A methionine on a strand of the Bsl0170 protein from Nitrobacteraceae sat at the centre of this site, touched by aromatic side chains from both the heavy chain (HC) and the light chain (LC) of an antibody Fv. Nothing here was measured: every structure and every statement about binding is a prediction.

Target sequence: MTIRSRRETVTFRHPFRINGIDRLLPAGSYDVVTDEEMIEGLSFPCWRRIATMITVPAEGGGAGMTEMLSIGSVDLADAQAADAQAAPASVAQRVAHD

Starting Fv: VH: EVQLVQSGAEVKKPGASVKVSCKASGYTLTDYAMHWVRQAPGQGLEWIGGIFLGVALIYYRRKFQGRVTMTADTSTSTVYMELSSLRSEDTAVYYCARNRDKSVWQFMSSDYWGQGTLVTVSS VL: DVQVTQSPSSLSASVGDRVTITCRSSQSLQSSGGVYPLSWYLHKPGKAPQLLIYDASTRASGVPDRFSGSGSGTDFTLTISSLQPEDFATYYCLQSSFFPATFGQGTKVEIK

Predicted complex (target, then binder):
């Protein structure tokens, strides 16, 4: 069985939460490392995610430090989907006049 | 010469925290990753995580994520590992270990080790 | 997590014996330029671990010639060609191809 690691950058347009990290993370670009394994017995190459790590600003750490934290790949995808569909609070409130 | 000198033994109650220090000398702390490894009584070695100041990165084994915090003070050339919410199974000797080269965790091979710090968690 | 399993878990040997310890990874380790990120450590109670072999086959500085490492993919071997009194210890392999780095369970080498 073959495993590979790949790196990508994921951008969040809004502050976000990911299940497994118990703090609000600022909008911005984040490095993501994904370990994947090749699914055997298929007629074409297919990879599934088996470990996902996101690098975020360190909590309480010194200036500029980051932490690489393990997360679920589904939880990352859910946060990305929520970010892509998020509307500003002002858009959601545009029919309320104050 | 490279030396890593750790803080002394600690006795803690369950639910407490412990902070172990590792003072480095003989090299520039920011040039190499520092890893933490533990050995519980009757068990093998277990990798906890590490800190590499030169690339501004801290990384934890998932098992310890949420309970471990790694920090450093470059002015004293010291790294710290704090483990919170202690349980009896956290009783172990904790080692700091410098990586041999400038890799992070992907080619980990630790050539200099601290003397170990016994942390005992008992109720 | 990628698991590494050592064999045997313990052995008894005499000074002068040839000793072979194996480390098997649950996943094929990835090489970089033909280099496998597998290392071997010696550990005695009350002492810090000591690096013996890194990159599967490279002897660390100051480590005697009787220690050698070999292997690729999933199967790696530490060989002690002629066991010395100071070699009675527990030996660990470490894989660091995949996060997190993981140690084998250890092989205790005892005096017969």
């Amino acid at each position: 069985m073959t495993i590979r690691s790949r790196r990508e950058t994921v951008t969040f347009r809004h502050p976000f939460r990911i299940n497994g990290i118990d703090r609000l993370l600022p909008a911005g670009s984040y490095d993501v490392v994904t370990d994947e394994e090749m699914i055997e017995g298929l007629s074409f190459p297919c990879w599934r995610r088996i470990a996902t790590m996101i690098t975020v600003p360190a909590e309480g750490g010194g200036a500029g430090m980051t932490e690489m934290l393990s997360i679920g790949s589904v939880d990352l995808a859910d946060a990305q989907a929520a970010d892509a569909q998020a509307a500003p609070a002002s858009v959601a409130q545009r029919v309320a006049h104050d | 010469e490279v030396q890593l000198v750790q803080s002394g033994a600690e006795v803690k109650k369950p639910g407490a925290s412990v902070k172990v220090s590792c003072k480095a000398s003989g090299y520039t702390l920011t040039d190499y990753a520092m890893h933490w490894v533990r050995q519980a009584p009757g068990q093998g070695l277990e990798w906890i995580g590490g800190i590499f100041l030169g690339v501004a990165l801290i990384y934890y084994r998932r098992k310890f994520q949420g309970r471990v915090t790694m920090t450093a003070d470059t002015s004293t050339s010291t790294v710290y590992m704090e483990l919170s919410s202690l349980r009896s199974e956290d009783t172990a000797v904790y080692y700091c270990a410098r990586n041999r080269d400038k890799s992070v965790w992907q080619f980990m091979s630790s050539d200099y080790w601290g003397q170990g710090t016994l942390v005992t968690v008992s109720s | 997590d990628v698991q590494v399993t050592q064999s045997p878990s313990s052995l008894s040997a005499s000074v002068g014996d040839r000793v072979t310890i194996t480390c098997r990874s649950s996943q094929s380790l990835q090489s970089s330029g033909g280099v496998y990120p597998l290392s071997w450590y010696l550990h005695k109670p009350g002492k810090a671990p000591q690096l013996l072999i890194y990159d599967a086959s490279t002897r660390a500085s100051g480590v005697p010639d009787r220690f050698s490492g070999s292997g690729s993919g999933t199967d790696f071997t530490l060989t002690i060609s002629s066991l010395q009194p100071e070699d009675f210890a527990t030996y660990y392999c470490l894989q660091s191809s995949f996060f997190p780095a993981t140690f084998g369970q250890g092989t205790k080498v005892e005096i017969k």

Numbering runs sequentially along each chain, not by an antibody scheme, and residues without HC or LC belong to the target. The central methionine, Met68, lay against HC Tyr59, HC Trp105 and LC Phe99. CDR-H2 paired its backbone with Thr66 and Met68 and covered Met65, the adjoining HC framework reached from Glu67 to Ser70, and the LC met the N-terminus at Met1 and Ile3. Each design was made from the template, meaning the best design up to that point.

## Design 1: LC S32G/S97R

Neither LC Ser32 in CDR-L1 nor LC Ser97 in CDR-L3 had a stable contact with the target. Compared with the template, S32G/S97R was predicted to reduce affinity sharply, and it was dropped. The complex could not be modelled reliably. Glycine may have loosened CDR-L1, or arginine may have crowded CDR-L3, but this design could not separate the two.

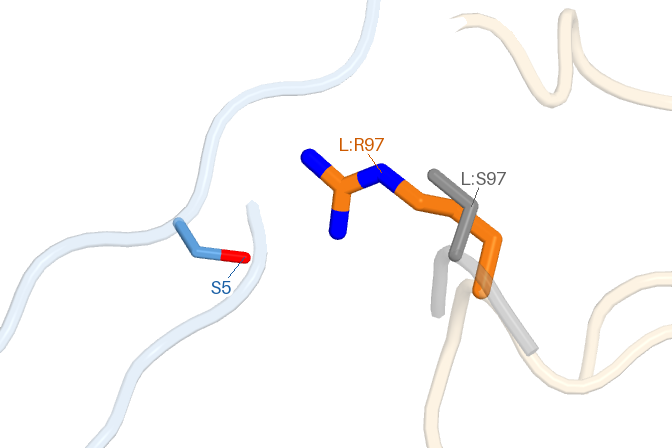
LC S97R near target Ser5, with the old side chain in gray, the new one in orange and the target in blue. Dashes in these pictures mark polar contacts in a single prediction; the text counts only contacts that most of the models share.

## Design 2: LC F99L

F99L removed the CDR-L3 ring that rested on Met68. Predicted affinity was greatly diminished, so LC Phe99 stayed. No dependable binding mode emerged. Methionine packs well against aromatic faces, and the smaller, branched leucine probably could not supply that surface, hydrophobic though it is.

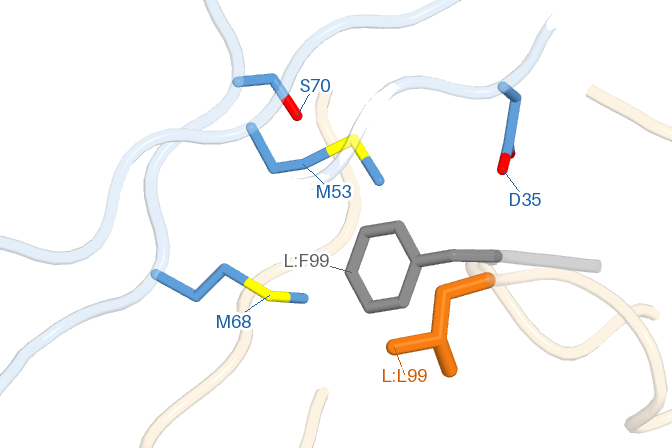
LC F99L laid onto the earlier pose, with target Asp35, Met53, Met68 and Ser70.

## Design 3: HC I58T and LC Q30G

HC Ile58 in CDR-H2 lay against Met65 and Glu67, its backbone paired with Thr66 and Met68, while LC Gln30 in CDR-L1 hydrogen-bonded to the Ile3 backbone. As a result of I58T and Q30G, much of the predicted affinity was lost, and neither was kept. The Fv's placement became uncertain. A smaller, polar residue on the paired strand was a plausible cause, though the glycine could have contributed.

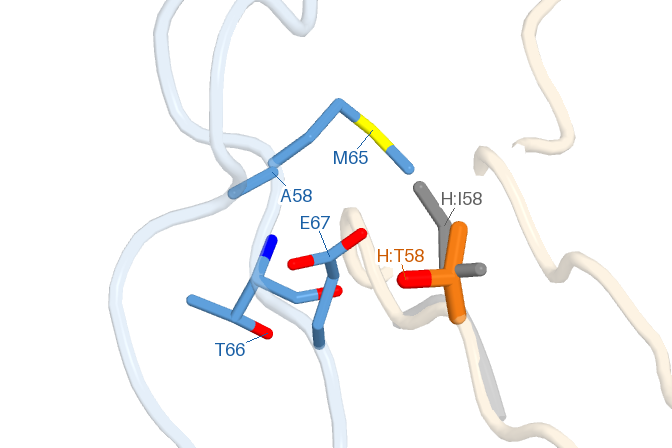
HC I58T superposed on the earlier pose, with target Ala58, Met65, Thr66 and Glu67.

## Design 4: LC T58S/F98Q

LC Thr58 in CDR-L2 made no lasting contact, whereas LC Phe98 in CDR-L3 leaned on Ile3. The T58S/F98Q mutant was expected to bind about as well as the template, which stayed in place. LC Gln98 still touched Ile3, LC Ser58 remained out of contact, and HC Arg62 picked up Ile71. Apparently Ile3 did not need an aromatic partner.

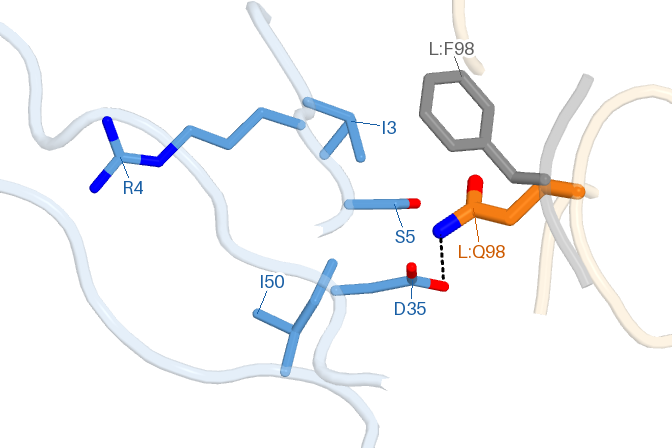
LC F98Q among target Ile3, Arg4, Ser5, Asp35 and Ile50.

## Design 5: HC I58D/Y59W and LC S28F/F99Y

These mutations replaced the strand-pairing HC Ile58, the Met68 partners HC Tyr59 and LC Phe99, and LC Ser28 in CDR-L1, which only grazed Met1. Together they were predicted to reduce affinity severely and were discarded. There was no trustworthy complex to inspect. Aspartate beside Glu67 could have been repelled, and larger rings could have crowded Met68, but no single mutation could be blamed.

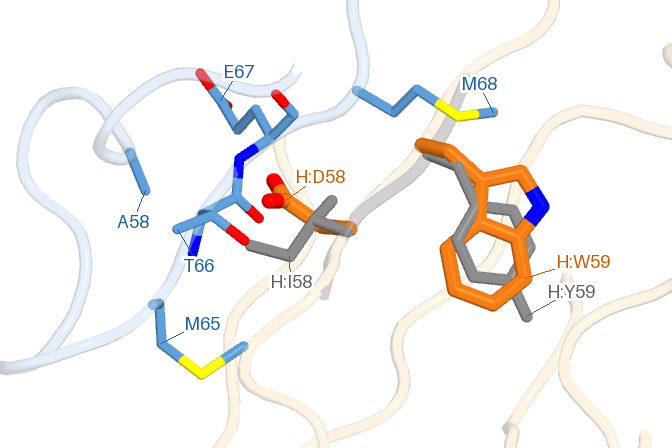
HC I58D/Y59W laid onto the earlier pose, with target Ala58 and Met65 through Met68.

## Design 6: LC Q30L

Q30L removed the amide through which LC Gln30 bonded to the Ile3 backbone. Computed affinity was roughly retained, and the template kept its glutamine. The leucine found no regular partner, while HC Arg62 again reached Ile71. That hydrogen bond seemed to be worth little, perhaps because water could replace it.

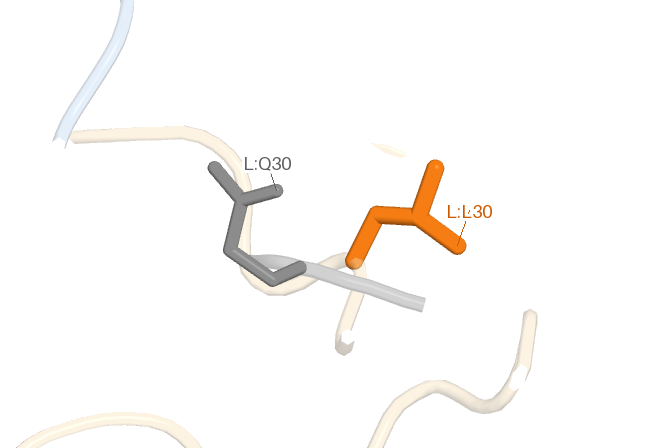
LC Q30L, with the old binder laid onto the new pose and no target residue close enough to draw.

## Design 7: HC A56R/I58L

HC Ala56 in CDR-H2 touched Met65 and bonded through its backbone to Thr66, near where HC Ile58 covered Met65 and Glu67. With A56R/I58L, predicted affinity was lost, though less than in the earlier setbacks, and the pair was left behind. The binding geometry was unresolved. Leucine lacks the beta branch that suits isoleucine to a strand, which may have mattered, but the arginine could not be excluded.

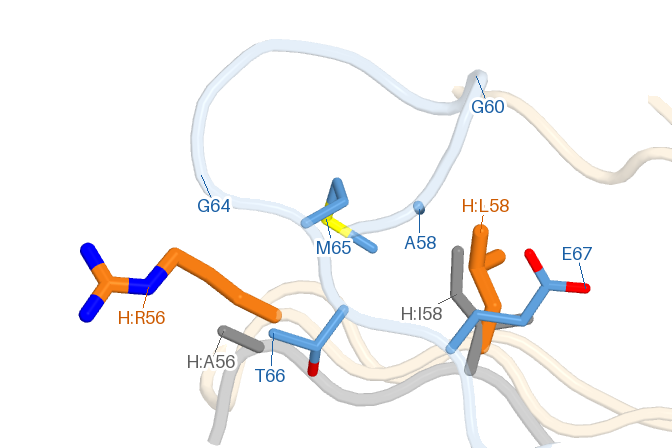
HC A56R/I58L with target Ala58, Gly60 and Gly64 through Glu67.

## Design 8: LC S28Y

LC Ser28 had only brushed Met1. The S28Y mutant was expected to bind more avidly than the template, and it became the new template. LC Tyr28 packed against Met1 and formed a main-chain hydrogen bond with it, LC Gln27 gained a hydrogen bond to Glu37, and HC Arg62 touched Ile71. The ring probably helped settle the target's N-terminus against CDR-L1. The Ile71 contact was a weaker explanation, having also appeared in neutral designs.

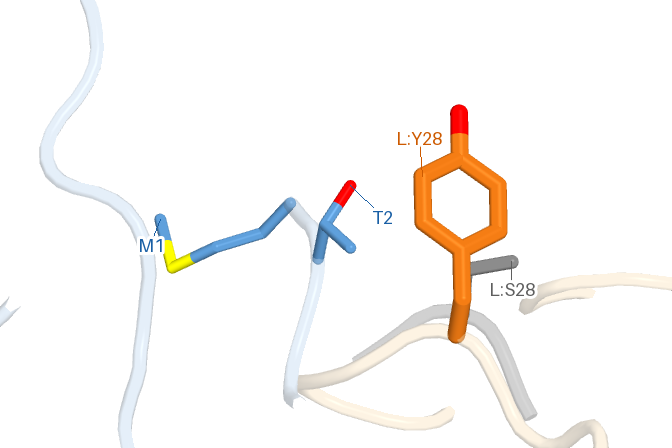
LC S28Y beside target Met1 and Thr2.

## Design 9: HC L57W and LC F99W

HC Leu57 in CDR-H2 skimmed Thr55 and the stretch from Met65 to Met68, and in this template LC Phe99 contacted both Met53 and Met68. Tryptophan at both positions was predicted to reduce affinity greatly, so the template stood. No convincing arrangement of the complex was found. Either indole could have been too bulky so close to the paired strands.

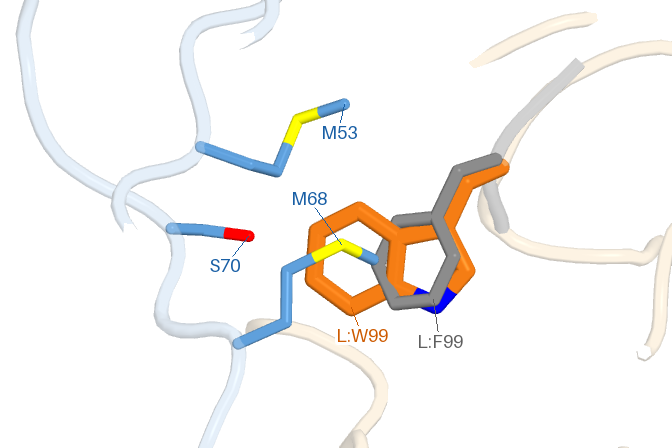
LC F99W superposed on the earlier pose, with target Met53, Met68 and Ser70.

## Design 10: LC S97R

S97R now came alone, at a CDR-L3 serine with no persistent target contact. Modelled affinity was much diminished, and the serine stayed. The pose was unreliable, and no lost serine contact explained the result. A small residue may be needed to shape the loop bearing LC Phe99. This mutation could by itself have accounted for design 1.

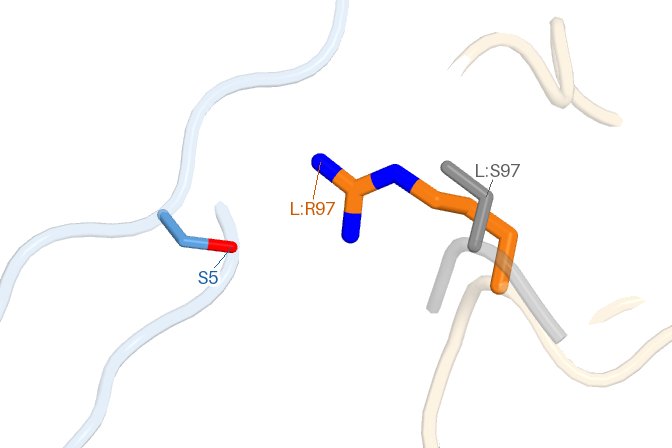
LC S97R near target Ser5.

## Design 11: HC A56K

HC Ala56 offered a small contact to Met65 and backbone hydrogen bonds to Thr66. As a result of A56K, predicted affinity was neither gained nor lost to any clear degree, and the template was unchanged. Lysine preserved those interactions and added packing on Gly64. The position evidently had room for a long side chain, although the extra contact bought little.

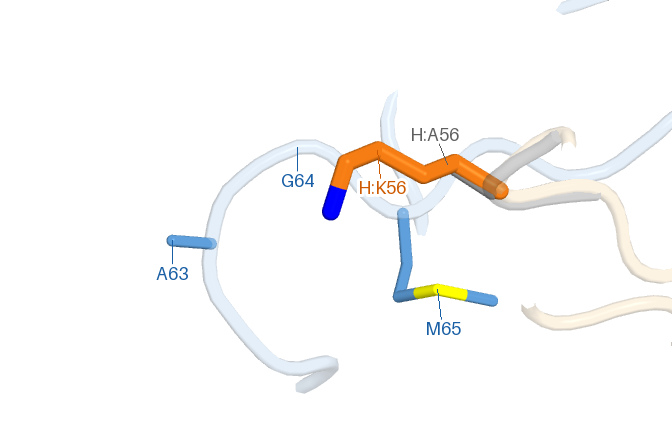
HC A56K with target Ala63, Gly64 and Met65.

## Design 12: HC L53G

HC Leu53 in CDR-H2 formed part of the hydrophobic cover over Met65. The L53G mutant was expected to bind far less avidly than the template and was set aside. It gave no well-defined complex. Removing the side chain probably uncovered Met65, and glycine may also have made the loop too mobile.

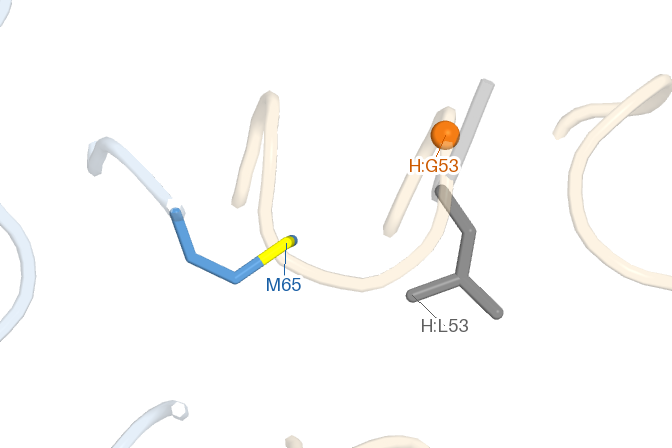
HC L53G laid onto the earlier pose, beside target Met65.

## Design 13: HC I58N and LC F98Y

HC Ile58 sat on Met65 and Glu67, and LC Phe98 on Ile3. Compared with the template, I58N with F98Y was predicted to reduce affinity steeply, and neither went forward. New contacts could not be assigned with confidence. Since LC position 98 had tolerated glutamine, suspicion fell on the asparagine, which is polar and a poor strand former, though it was not tested alone.

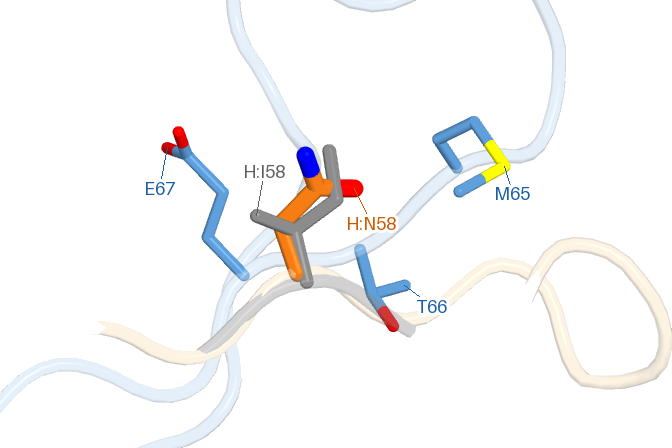
HC I58N superposed on the earlier pose, with target Met65, Thr66 and Glu67.

## Design 14: HC A56K/V104T/F107T and LC F98H

HC Ala56 contacted Met65 and Thr66, and LC Phe98 contacted Ile3, while HC Val104 and HC Phe107 in CDR-H3 had no consistent target partner. Predicted affinity improved, and all four mutations entered the template. HC Lys56 kept alanine's interactions, touched Gly64 and this time hydrogen-bonded to the Ala63 backbone. LC His98 stayed on Ile3, and neither threonine engaged the target. The new bond may have helped, but A56K alone had been neutral, so the gain could be assigned only to the combination.

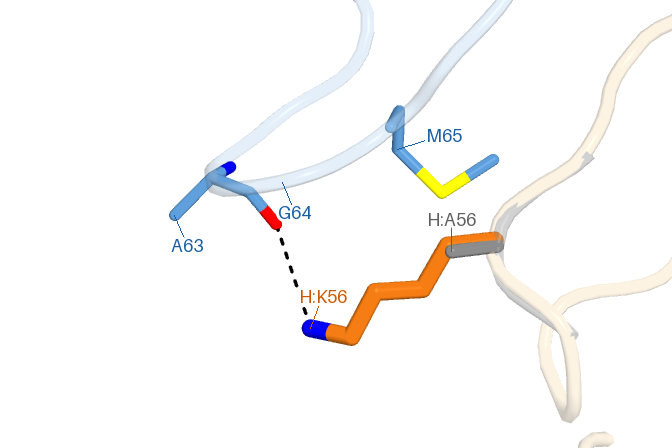
HC A56K beside target Ala63, Gly64 and Met65.

## Design 15: HC L53K/K56H/Y59D and LC Q27L

HC Leu53 covered Met65, HC Lys56 ran along Ala63 to Thr66, and HC Tyr59 touched Met68. LC Gln27 in CDR-L1 lay on Met1 and Ile3 and bonded to Glu37. With these mutations, a large part of the computed affinity was lost, and none was kept. The model did not settle on a credible pose. Placing charges against both Met65 and Met68 was a likely cause, possibly compounded by losing the bonds to Ala63 and Glu37.

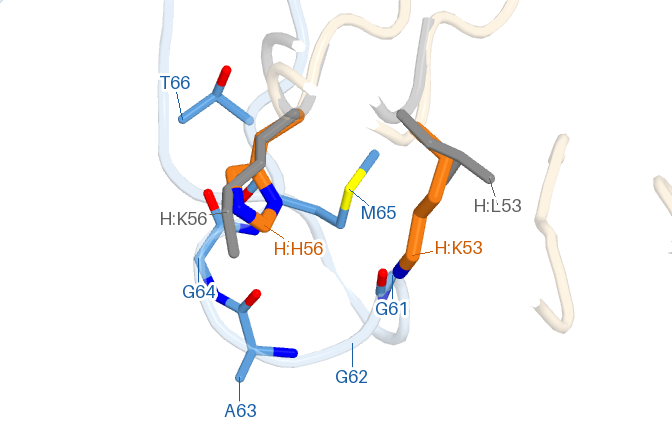
HC L53K/K56H laid onto the earlier pose, with target Gly61 through Thr66.

## Design 16: HC I58T

On its own, I58T kept the beta branch of HC Ile58 but shortened the side chain lying on Met65 and Glu67 and made it polar. The mutant was expected to bind far less avidly than the template, so isoleucine stayed. HC Thr58 retained the backbone pairing with Thr66 and Met68 and even added a hydrogen bond to the Thr66 backbone, but it no longer packed on Met65 or Glu67. HC Tyr60 lost both its hydrogen bond and its packing with Glu67, and HC Arg62 left Ile71, although HC Leu57 now touched Glu67. Strand pairing was apparently insufficient without the hydrophobic side chain over it.

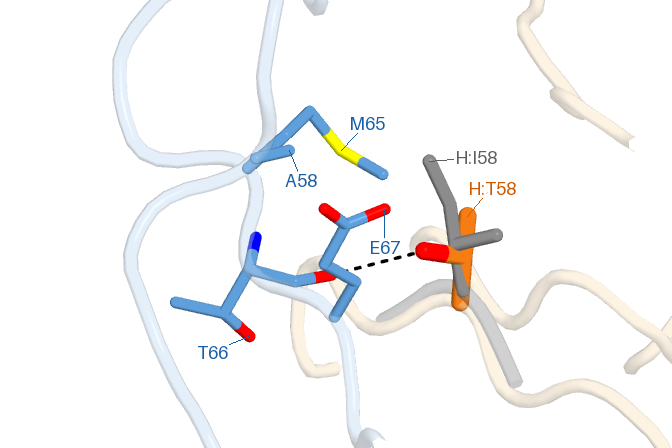
HC I58T with target Ala58, Met65, Thr66 and Glu67.

## Design 17: LC Q27N/H98I

LC Gln27 touched Met1 and Ile3 and bonded to Glu37, and LC His98 also rested on Ile3. Q27N/H98I was predicted to enhance affinity, and this design became the template. LC Asn27 kept Ile3 and the Glu37 bond while giving up Met1, and LC Ile98 packed on Ile3. No new partner explained the gain. An aliphatic side chain may have fitted Ile3 better, or the shorter amide may have been easier to hold in place.

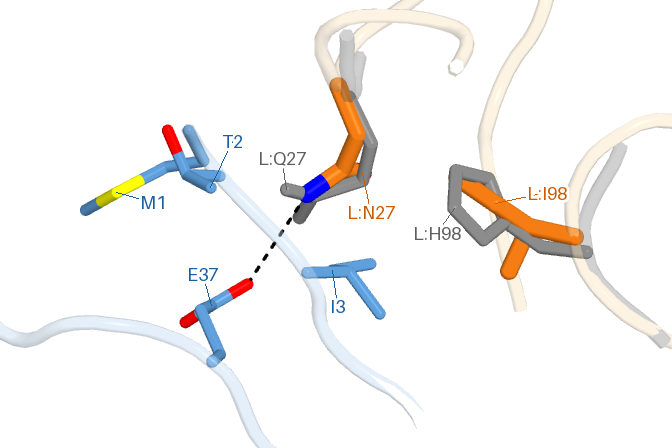
LC Q27N/H98I with target Met1, Thr2, Ile3 and Glu37.

## Design 18: HC S109N

HC Ser109 in CDR-H3 had no sustained contact with the target. With S109N, predicted affinity was essentially retained, and the mutation was not adopted. Asparagine likewise stayed out of the interface. HC Arg62 lost Ile71 and LC Gln30 lost its bond to Ile3, again suggesting that both interactions were dispensable.

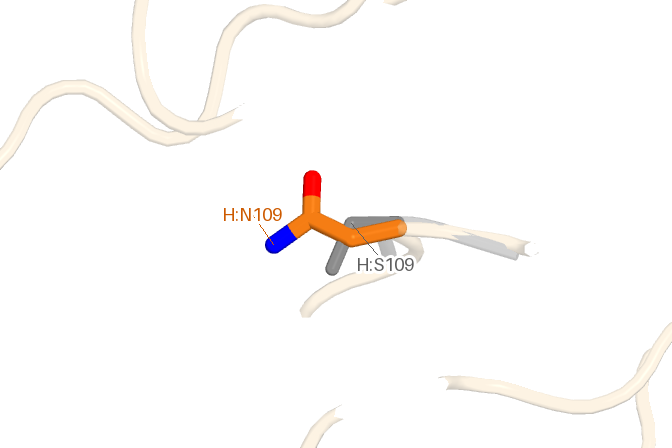
HC S109N, with no target residue near enough to draw.

## The best design and what the target favored

Design 17 was the best overall, with predicted binding far better than that of the starting Fv. Relative to the start, it carried HC A56K/V104T/F107T and LC Q27N/S28Y/F98I.

Final Fv: VH: EVQLVQSGAEVKKPGASVKVSCKASGYTLTDYAMHWVRQAPGQGLEWIGGIFLGVKLIYYRRKFQGRVTMTADTSTSTVYMELSSLRSEDTAVYYCARNRDKSTWQTMSSDYWGQGTLVTVSS VL: DVQVTQSPSSLSASVGDRVTITCRSSNYLQSSGGVYPLSWYLHKPGKAPQLLIYDASTRASGVPDRFSGSGSGTDFTLTISSLQPEDFATYYCLQSSIFPATFGQGTKVEIK

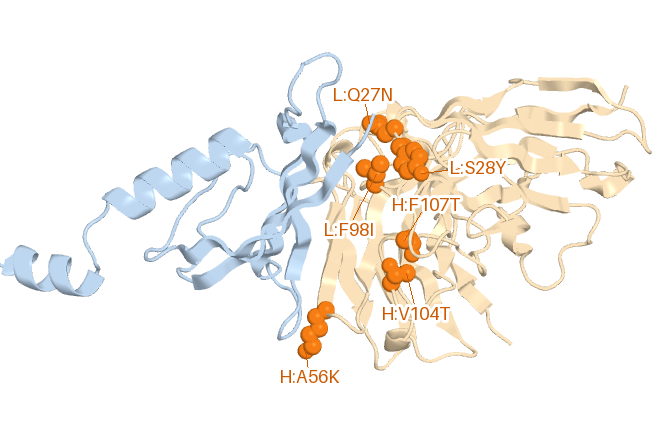
The whole final complex, with the target in pale blue, the binder in pale orange and side chains that differ from the start as orange spheres.

The predictions favored a binder that paired CDR-H2 with the target strand from Thr66 to Met68 and covered the flanking methionines with hydrophobic side chains. Single mutations gave the firmest support to isoleucine at HC 58 and leucine at HC 53, both over Met65, and to phenylalanine at LC 99 against Met68. HC Ile51, HC Tyr59 and HC Trp105 completed those patches, and the framework residues HC Tyr60, HC Arg62 and HC Gln65 extended the interface from Glu67 to Ile71, though none of these was tested alone.

The room for predicted improvement lay around that core. Tyrosine at LC 28, beside Met1, was the only gain traced to a single mutation. An amide at LC 27 facing Glu37, isoleucine at the tolerant LC 98 against Ile3, and lysine at HC 56 reaching the Ala63 backbone were favored within combinations.

The predictions argued against a polar residue at HC 58, glycine at HC 53, leucine at LC 99 and arginine at LC 97, even though the serine there made no stable contact. Charges in place of the hydrophobic residues covering Met65 and Met68, and larger rings around Met68, also looked unfavorable, with the caution that they appeared only alongside other mutations.